Antibody Fv mutants against TsaE

The target is the tRNA threonylcarbamoyladenosine biosynthesis protein TsaE.

Target sequence (residues named without a prefix): MNFGSHETTGPDQTRHIGNTLGKTLSGGEVLAITGDLGAGKTCLIQGIAQGLGIASSDITSPTFTLIHEHEGRIPLFHIDLYRLEKPTEVEAIGLEEYFSRDGVTAIEWAERATPLLPQNRVDITLSHEGGNNRRITITKKGEL

Starting Fv (heavy chain H: and light chain L:, each numbered sequentially): VH: EVTLKESGPALVKPTQTLTLTCTFSGFSLSEEEGEVGWIRQPPGKALEWLANILWVDVEWYNPSLKNRLTISKDTSKNQVVLTMTNMDPVDTATYYCARFTNEGFDVWGQGTMVTVSS VL: DIQMTQSPSSLSASVGDRVTITCLASEDVDGRLAWYQQKPGKAPKLLIYAADNLESGVPSRFSGSGSGTDYTLTISSLQPEDFATYYCIQGFISSNTFGGGTKVEIK

A model of the two together, with the target as the first chain:
């Protein structure tokens, strides 16, 4: 996995970082993805999906549906918590069910699920650095 | 080919509980998307949102009415049920169910008139 | 709770007039705003979604504009079938709020 801080100047570079990460995934990983609106979270997940053999054009933000499932060399569970503000709402979607399956769980707005996230996970933070520039930080939590 | 239809009593007495059923076709709440909401309109007055329910059992309620409302679904019957407790004459309205998407409430039922009177 | 203030509450206009209806949100709704048309005894009909996108089958004389807290529905040349009540709605996180409505009547 490409842990550490990365700088990008556009969406293609963000997808490339995601692709590199996606190629290293073996199943069971939880990717907790945080960053402000427009920071590139969905773009990064498009890259991760490419690394799993999923067409990036199939990846759109599941803001209104909350969860999309995709088949690749391992399943991708793409989750977006943007619409959920209360802990009871987040609990209702049953995130833990996805953590126990043989797939990769990628969660946008993951800070809304903090008490439910497993100790062993990958935290990914995206931030704006002006214009089309972004910083992407990939951090191991616990034992992977 | 998406349709929704409201059913329930036309007349309810004050303090009684109203139960309305929305029966829909052309989409499902069990196939990784789908959201249905309830809206009411008192005669000659504005539309008022009541509640939404999502395919993953997330429920949202109008904060001013939350203690009186329960929304539930039966995905095997393509139904959504709204329950409203402690009915009062001010709750007299046409009640609509509608499909909710990223465009908003895009397909509506015809509505059902509920009168609350002694 | 987001409050929606819709104005005017009613207006009188003639066929061919340009009509403008406004909605003010109590906080930024980031373009998550729709416009509906309702005729007496009928369910509302979606006209405009995401502030400025015309719903399929809606005539091009309808348009939406605005951002942040300020939104506008415009009918460029009013037709006989456009006499109705118009509502805005914000669909923001965990809630939906309708404006009070604007009744458009024949002058």

Every structure and binding effect described here is a computer prediction, not a measurement.

1. What happens with asparagine in place of H:Glu33 and leucine in place of L:Asn96? Result: predicted affinity is much higher, and this mutant becomes the parent. In CDR-H1, the glutamate rests against Thr65, while the shorter, neutral asparagine also reaches Ile67 and hydrogen-bonds to its backbone. Position L:96, in CDR-L3, has no stable target contact before or after. The binder shifts, gaining a hydrogen bond from H:Glu32 to Tyr98 and losing bonds to Thr65 and Tyr82. Neither mutation can be credited alone.

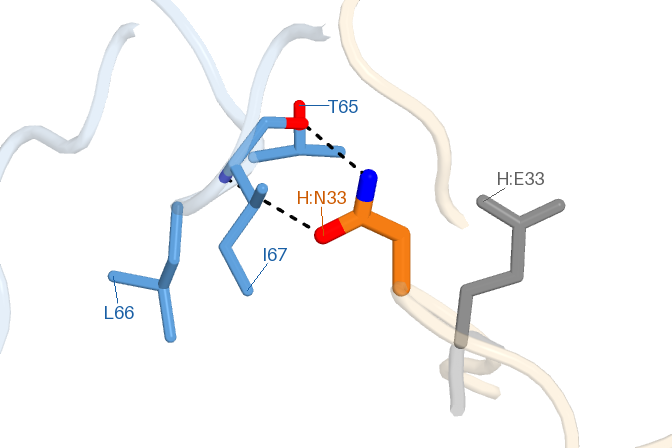
Asparagine in place of H:Glu33 near Thr65, Leu66 and Ile67, with the old binder laid onto the new pose (old side chain gray, new orange, target blue). The close-ups each come from a single predicted structure, whose polar contacts are dashed; the description keeps to bonds found in a majority of the models.

2. How does tyrosine fare in place of H:Glu32? Result: the mutant is predicted to bind worse than the parent. This CDR-H1 glutamate touches Ile67, sits near the like-charged Glu69 and hydrogen-bonds to Tyr98. Tyrosine removes the repulsion and still meets Ile67 and Glu69, but loses Tyr98. Its ring may be too bulky here.

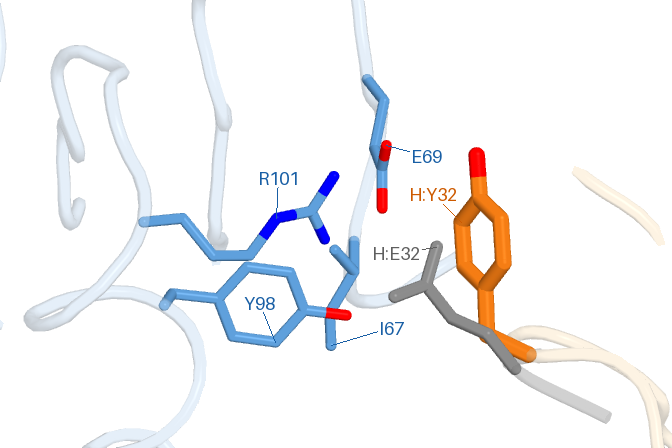
Tyrosine in place of H:Glu32, with Ile67, Glu69 and Tyr98.

3. What about valine in place of H:Trp55, together with tyrosine in place of H:Val58? Result: the modelled interaction gets much weaker. In the parent's CDR-H2, the tryptophan covers the hydrophobic Leu66, Ile67 and Ile93, and H:Val58 touches Glu89. The mutant cannot be placed reliably, so its contacts are unknown. Losing the large ring is a plausible cause, though either mutation could contribute.

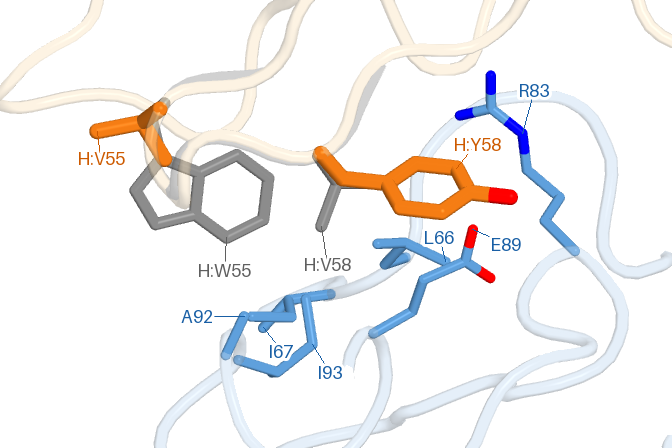
Valine in place of H:Trp55 and tyrosine in place of H:Val58, laid onto the parent's pose near Leu66, Ile67, Glu89 and Ile93.

4. What does leucine do in place of L:Gly91? Result: predicted affinity is lower. The CDR-L3 glycine only grazes Phe64, whereas leucine packs against it. Although the heavy chain gains some contacts, H:Trp60 loses its hydrogen bond to Glu89, and the light chain loses packing on Tyr82 and Glu85. The added side chain may displace its neighbours.

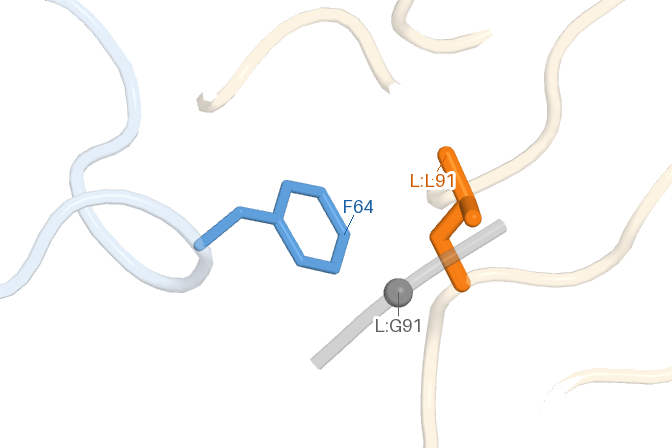
Leucine in place of L:Gly91, beside Phe64.

5. How does valine fare in place of H:Glu32? Result: the modelled interaction gets stronger, and the mutation is carried forward. Valine keeps only the Ile67 contact, giving up both the Tyr98 hydrogen bond and the repulsion from Glu69. Tyrosine also removes the charge, so the advantage probably depends on having a compact, nonpolar side chain beside Ile67.

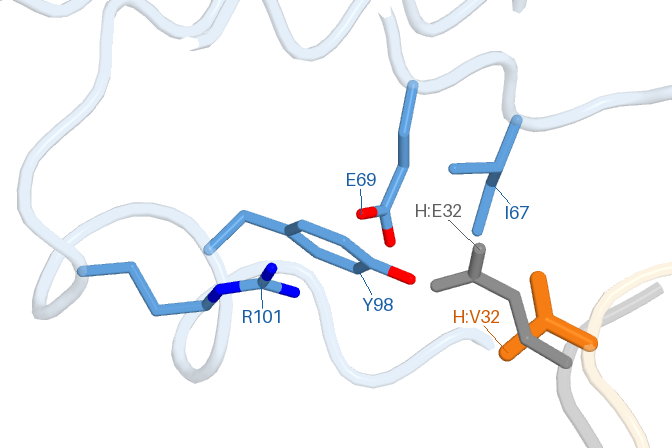
Valine in place of H:Glu32, with Ile67, Glu69 and Tyr98.

6. What follows from tryptophan in place of L:Asp30? Result: this mutant is predicted to bind worse. The CDR-L1 aspartate lies against Leu37. Tryptophan reaches both Leu37 and Gly38, but L:Asp28 loses its own contact with Leu37, suggesting that the ring crowds this part of the loop.

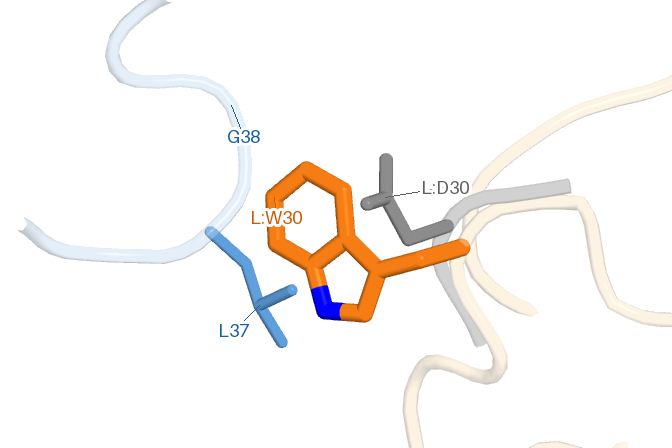
Tryptophan in place of L:Asp30, beside Leu37 and Gly38.

7. What happens with asparagine in place of H:Val58? Result: the modelled interaction gets weaker. Asparagine keeps valine's contact with Glu89 and adds Leu84. However, nearby H:Trp60 trades its packing and hydrogen bond with Glu89 for a bond to the Arg83 backbone, and H:Phe100 leaves Arg83. The small nonpolar valine may help keep the tryptophan seated.

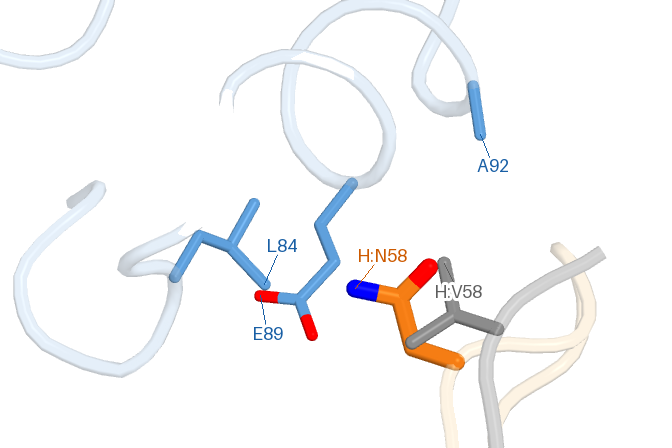
Asparagine in place of H:Val58, with Leu84, Glu89 and Ala92.

8. What about serine in place of H:Trp60 and glutamine in place of L:Arg32? Result: predicted affinity is far lower. The CDR-H2 tryptophan spans Arg83, Leu84 and Glu89, hydrogen-bonding to the last, while serine just brushes Arg83. The CDR-L1 arginine lies against Pro62 and Tyr82, bonds to the Thr63 backbone and forms a salt bridge with Asp80. Neutral glutamine instead meets Ser61 and Phe64, bonding to the Ser61 backbone, and the binder shifts. Both losses look costly, but their shares cannot be separated.

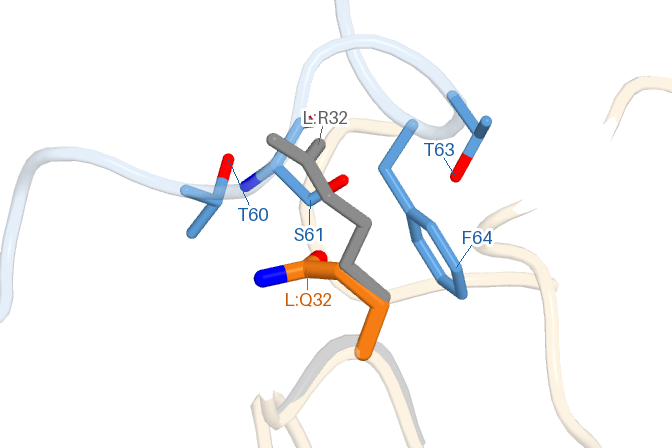
Glutamine in place of L:Arg32 near Ser61, Thr63 and Phe64, with the old binder laid onto the new pose.

9. What does glutamate do in place of H:Val56? Result: the Fv is predicted to bind worse. Either side chain at this CDR-H2 position touches Ala92 and Ile93, so the contacts alone do not explain the difference. A charge is probably unwelcome against these nonpolar helix residues.

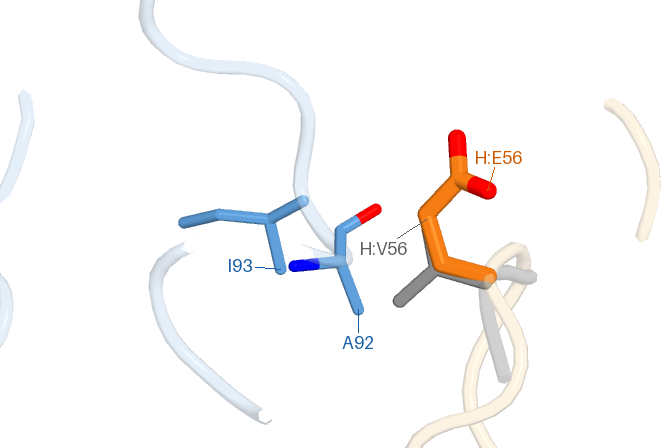
Glutamate in place of H:Val56, beside Ala92 and Ile93.

10. What follows from serine in place of L:Ile93? Result: predicted affinity is higher, making this mutant the new parent. The CDR-L3 isoleucine presses against Tyr82 and Glu85, whereas serine only skims Arg83 and Glu85. Reduced contact does not itself explain the gain, but a small polar group may suit these charged neighbours better.

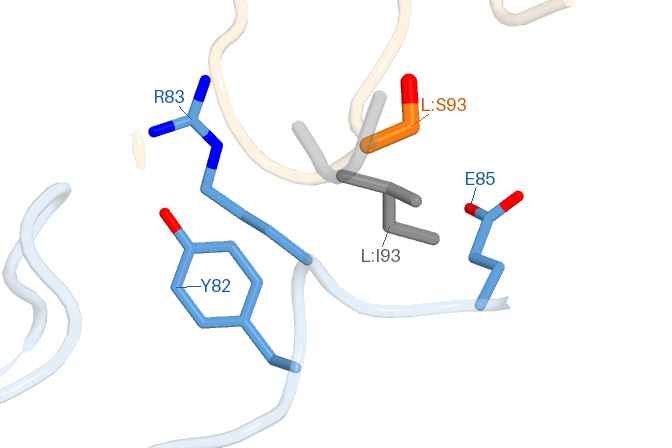
Serine in place of L:Ile93, with Tyr82, Arg83 and Glu85.

11. What happens with tyrosine in place of L:Asp28 and aspartate in place of L:Gly91? Result: the modelled interaction gets far weaker. In CDR-L1, tyrosine keeps the contact with Leu37. The parent's L:Gly91 hydrogen-bonds to Tyr82 through its backbone, but aspartate loses that bond and scarcely reaches Thr63. Heavy-chain contacts with Leu66, Arg83 and Glu89 are also lost. Mutant 4 casts suspicion on replacing the glycine, although neither of these mutations is tested alone.

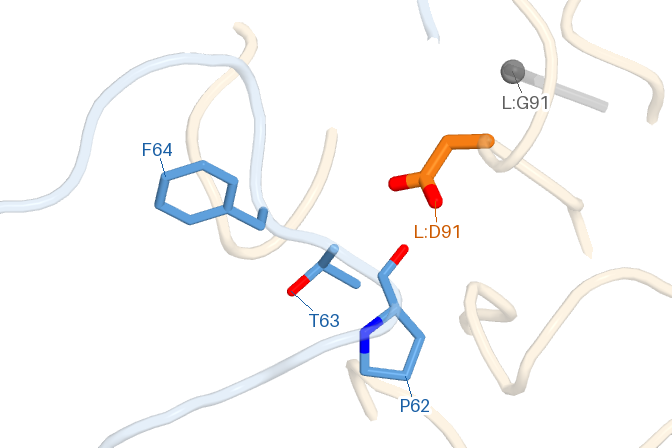
Aspartate in place of L:Gly91, with Pro62, Thr63 and Phe64.

12. How does leucine fare in place of H:Trp55? Result: this mutant is predicted to bind much worse. Where tryptophan covers Leu66, Ile67 and Ile93, leucine makes no lasting contact. Hydrogen bonds from H:Asn33 to Leu66 and from H:Trp60 to Glu89 disappear too. Hydrophobicity alone seems insufficient without the ring's reach, which also fits mutant 3.

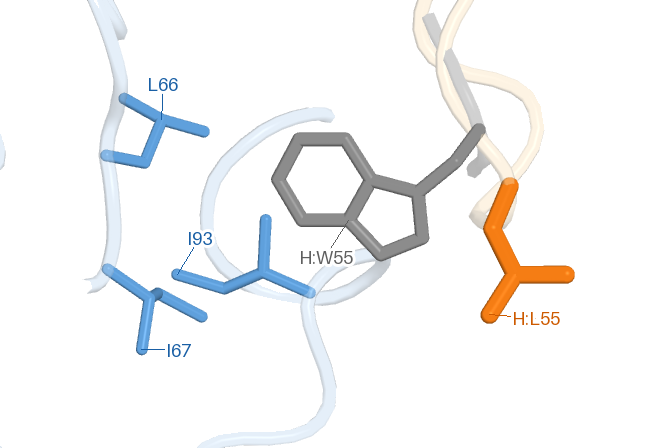
Leucine in place of H:Trp55, with Leu66, Ile67 and Ile93.

13. What does alanine do in place of L:Gly31? Result: predicted affinity is essentially unchanged, and the parent is kept. The added methyl group turns a glancing CDR-L1 contact with Pro62 into packing, apparently too small a change to matter.

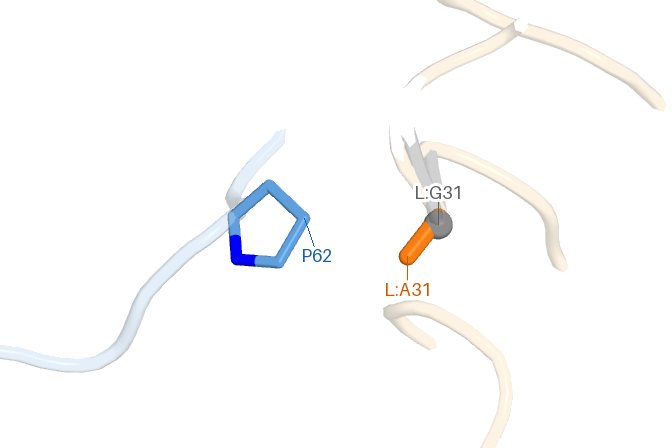
Alanine in place of L:Gly31, beside Pro62.

14. What about tryptophan in place of L:Arg32? Result: predicted affinity is much lower. Tryptophan retains the packing against Pro62 and Phe64 but loses Tyr82, the Thr63 backbone hydrogen bond and the Asp80 salt bridge. L:Gly91 also loses its bond to Tyr82. Together with mutant 8, this suggests that the site needs arginine's positive charge and long reach.

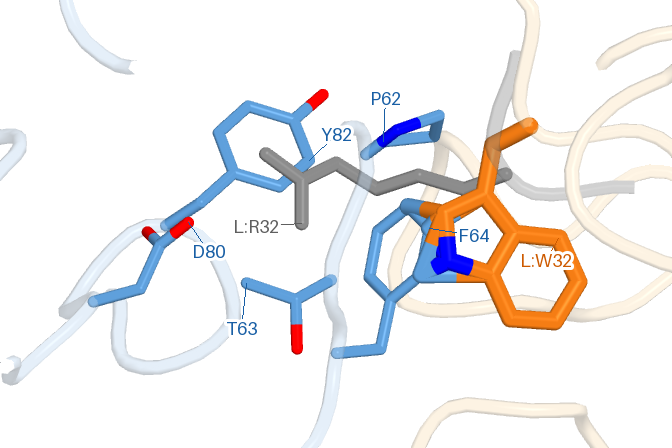
Tryptophan in place of L:Arg32, with Pro62, Thr63, Phe64, Asp80 and Tyr82.

The best design overall is mutant 10, which has a confidently modelled interface and is predicted to bind far better than the starting Fv. It carries valine in place of H:Glu32, asparagine in place of H:Glu33, serine in place of L:Ile93 and leucine in place of L:Asn96.

Its sequence: VH: EVTLKESGPALVKPTQTLTLTCTFSGFSLSEVNGEVGWIRQPPGKALEWLANILWVDVEWYNPSLKNRLTISKDTSKNQVVLTMTNMDPVDTATYYCARFTNEGFDVWGQGTMVTVSS VL: DIQMTQSPSSLSASVGDRVTITCLASEDVDGRLAWYQQKPGKAPKLLIYAADNLESGVPSRFSGSGSGTDYTLTISSLQPEDFATYYCIQGFSSSLTFGGGTKVEIK

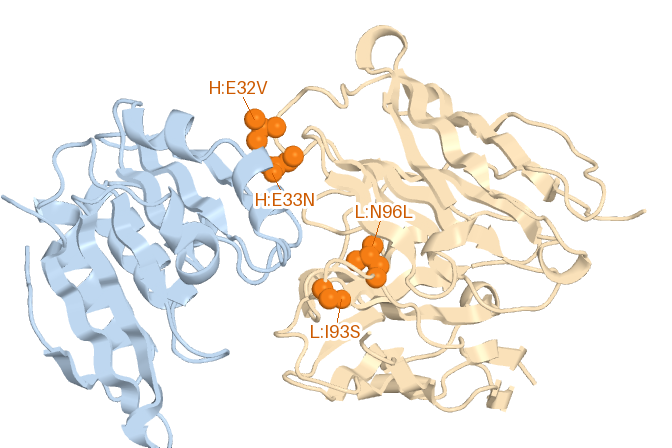
The whole final complex, with TsaE pale blue, the Fv pale orange and side chains that differ from the start as orange spheres.

Against TsaE, the predictions favor a large aromatic ring at H:55, where tryptophan covers Leu66, Ile67 and Ile93, and arginine at L:32, which reaches Asp80 and Thr63. Tryptophan at H:60, across Arg83, Leu84 and Glu89, also appears important, though it is changed only in a pair. The H:Glu35 salt bridge to Arg83 and the aromatic packing of H:Phe100 and L:Phe92 belong to the modelled interface but are untested.

Around these anchors, the predictions favor compact side chains: valine at H:32, H:56 and H:58, serine at L:93 and glycine at L:91. Asparagine at H:33 bonds to the backbone of Leu66 and Ile67, but its predicted benefit is seen only alongside leucine at L:96. The models argue against shrinking the tryptophans, replacing L:Arg32, putting a negative charge at H:56, or adding bulk at H:32, L:30 or L:91. An extra local contact often comes at the cost of others nearby.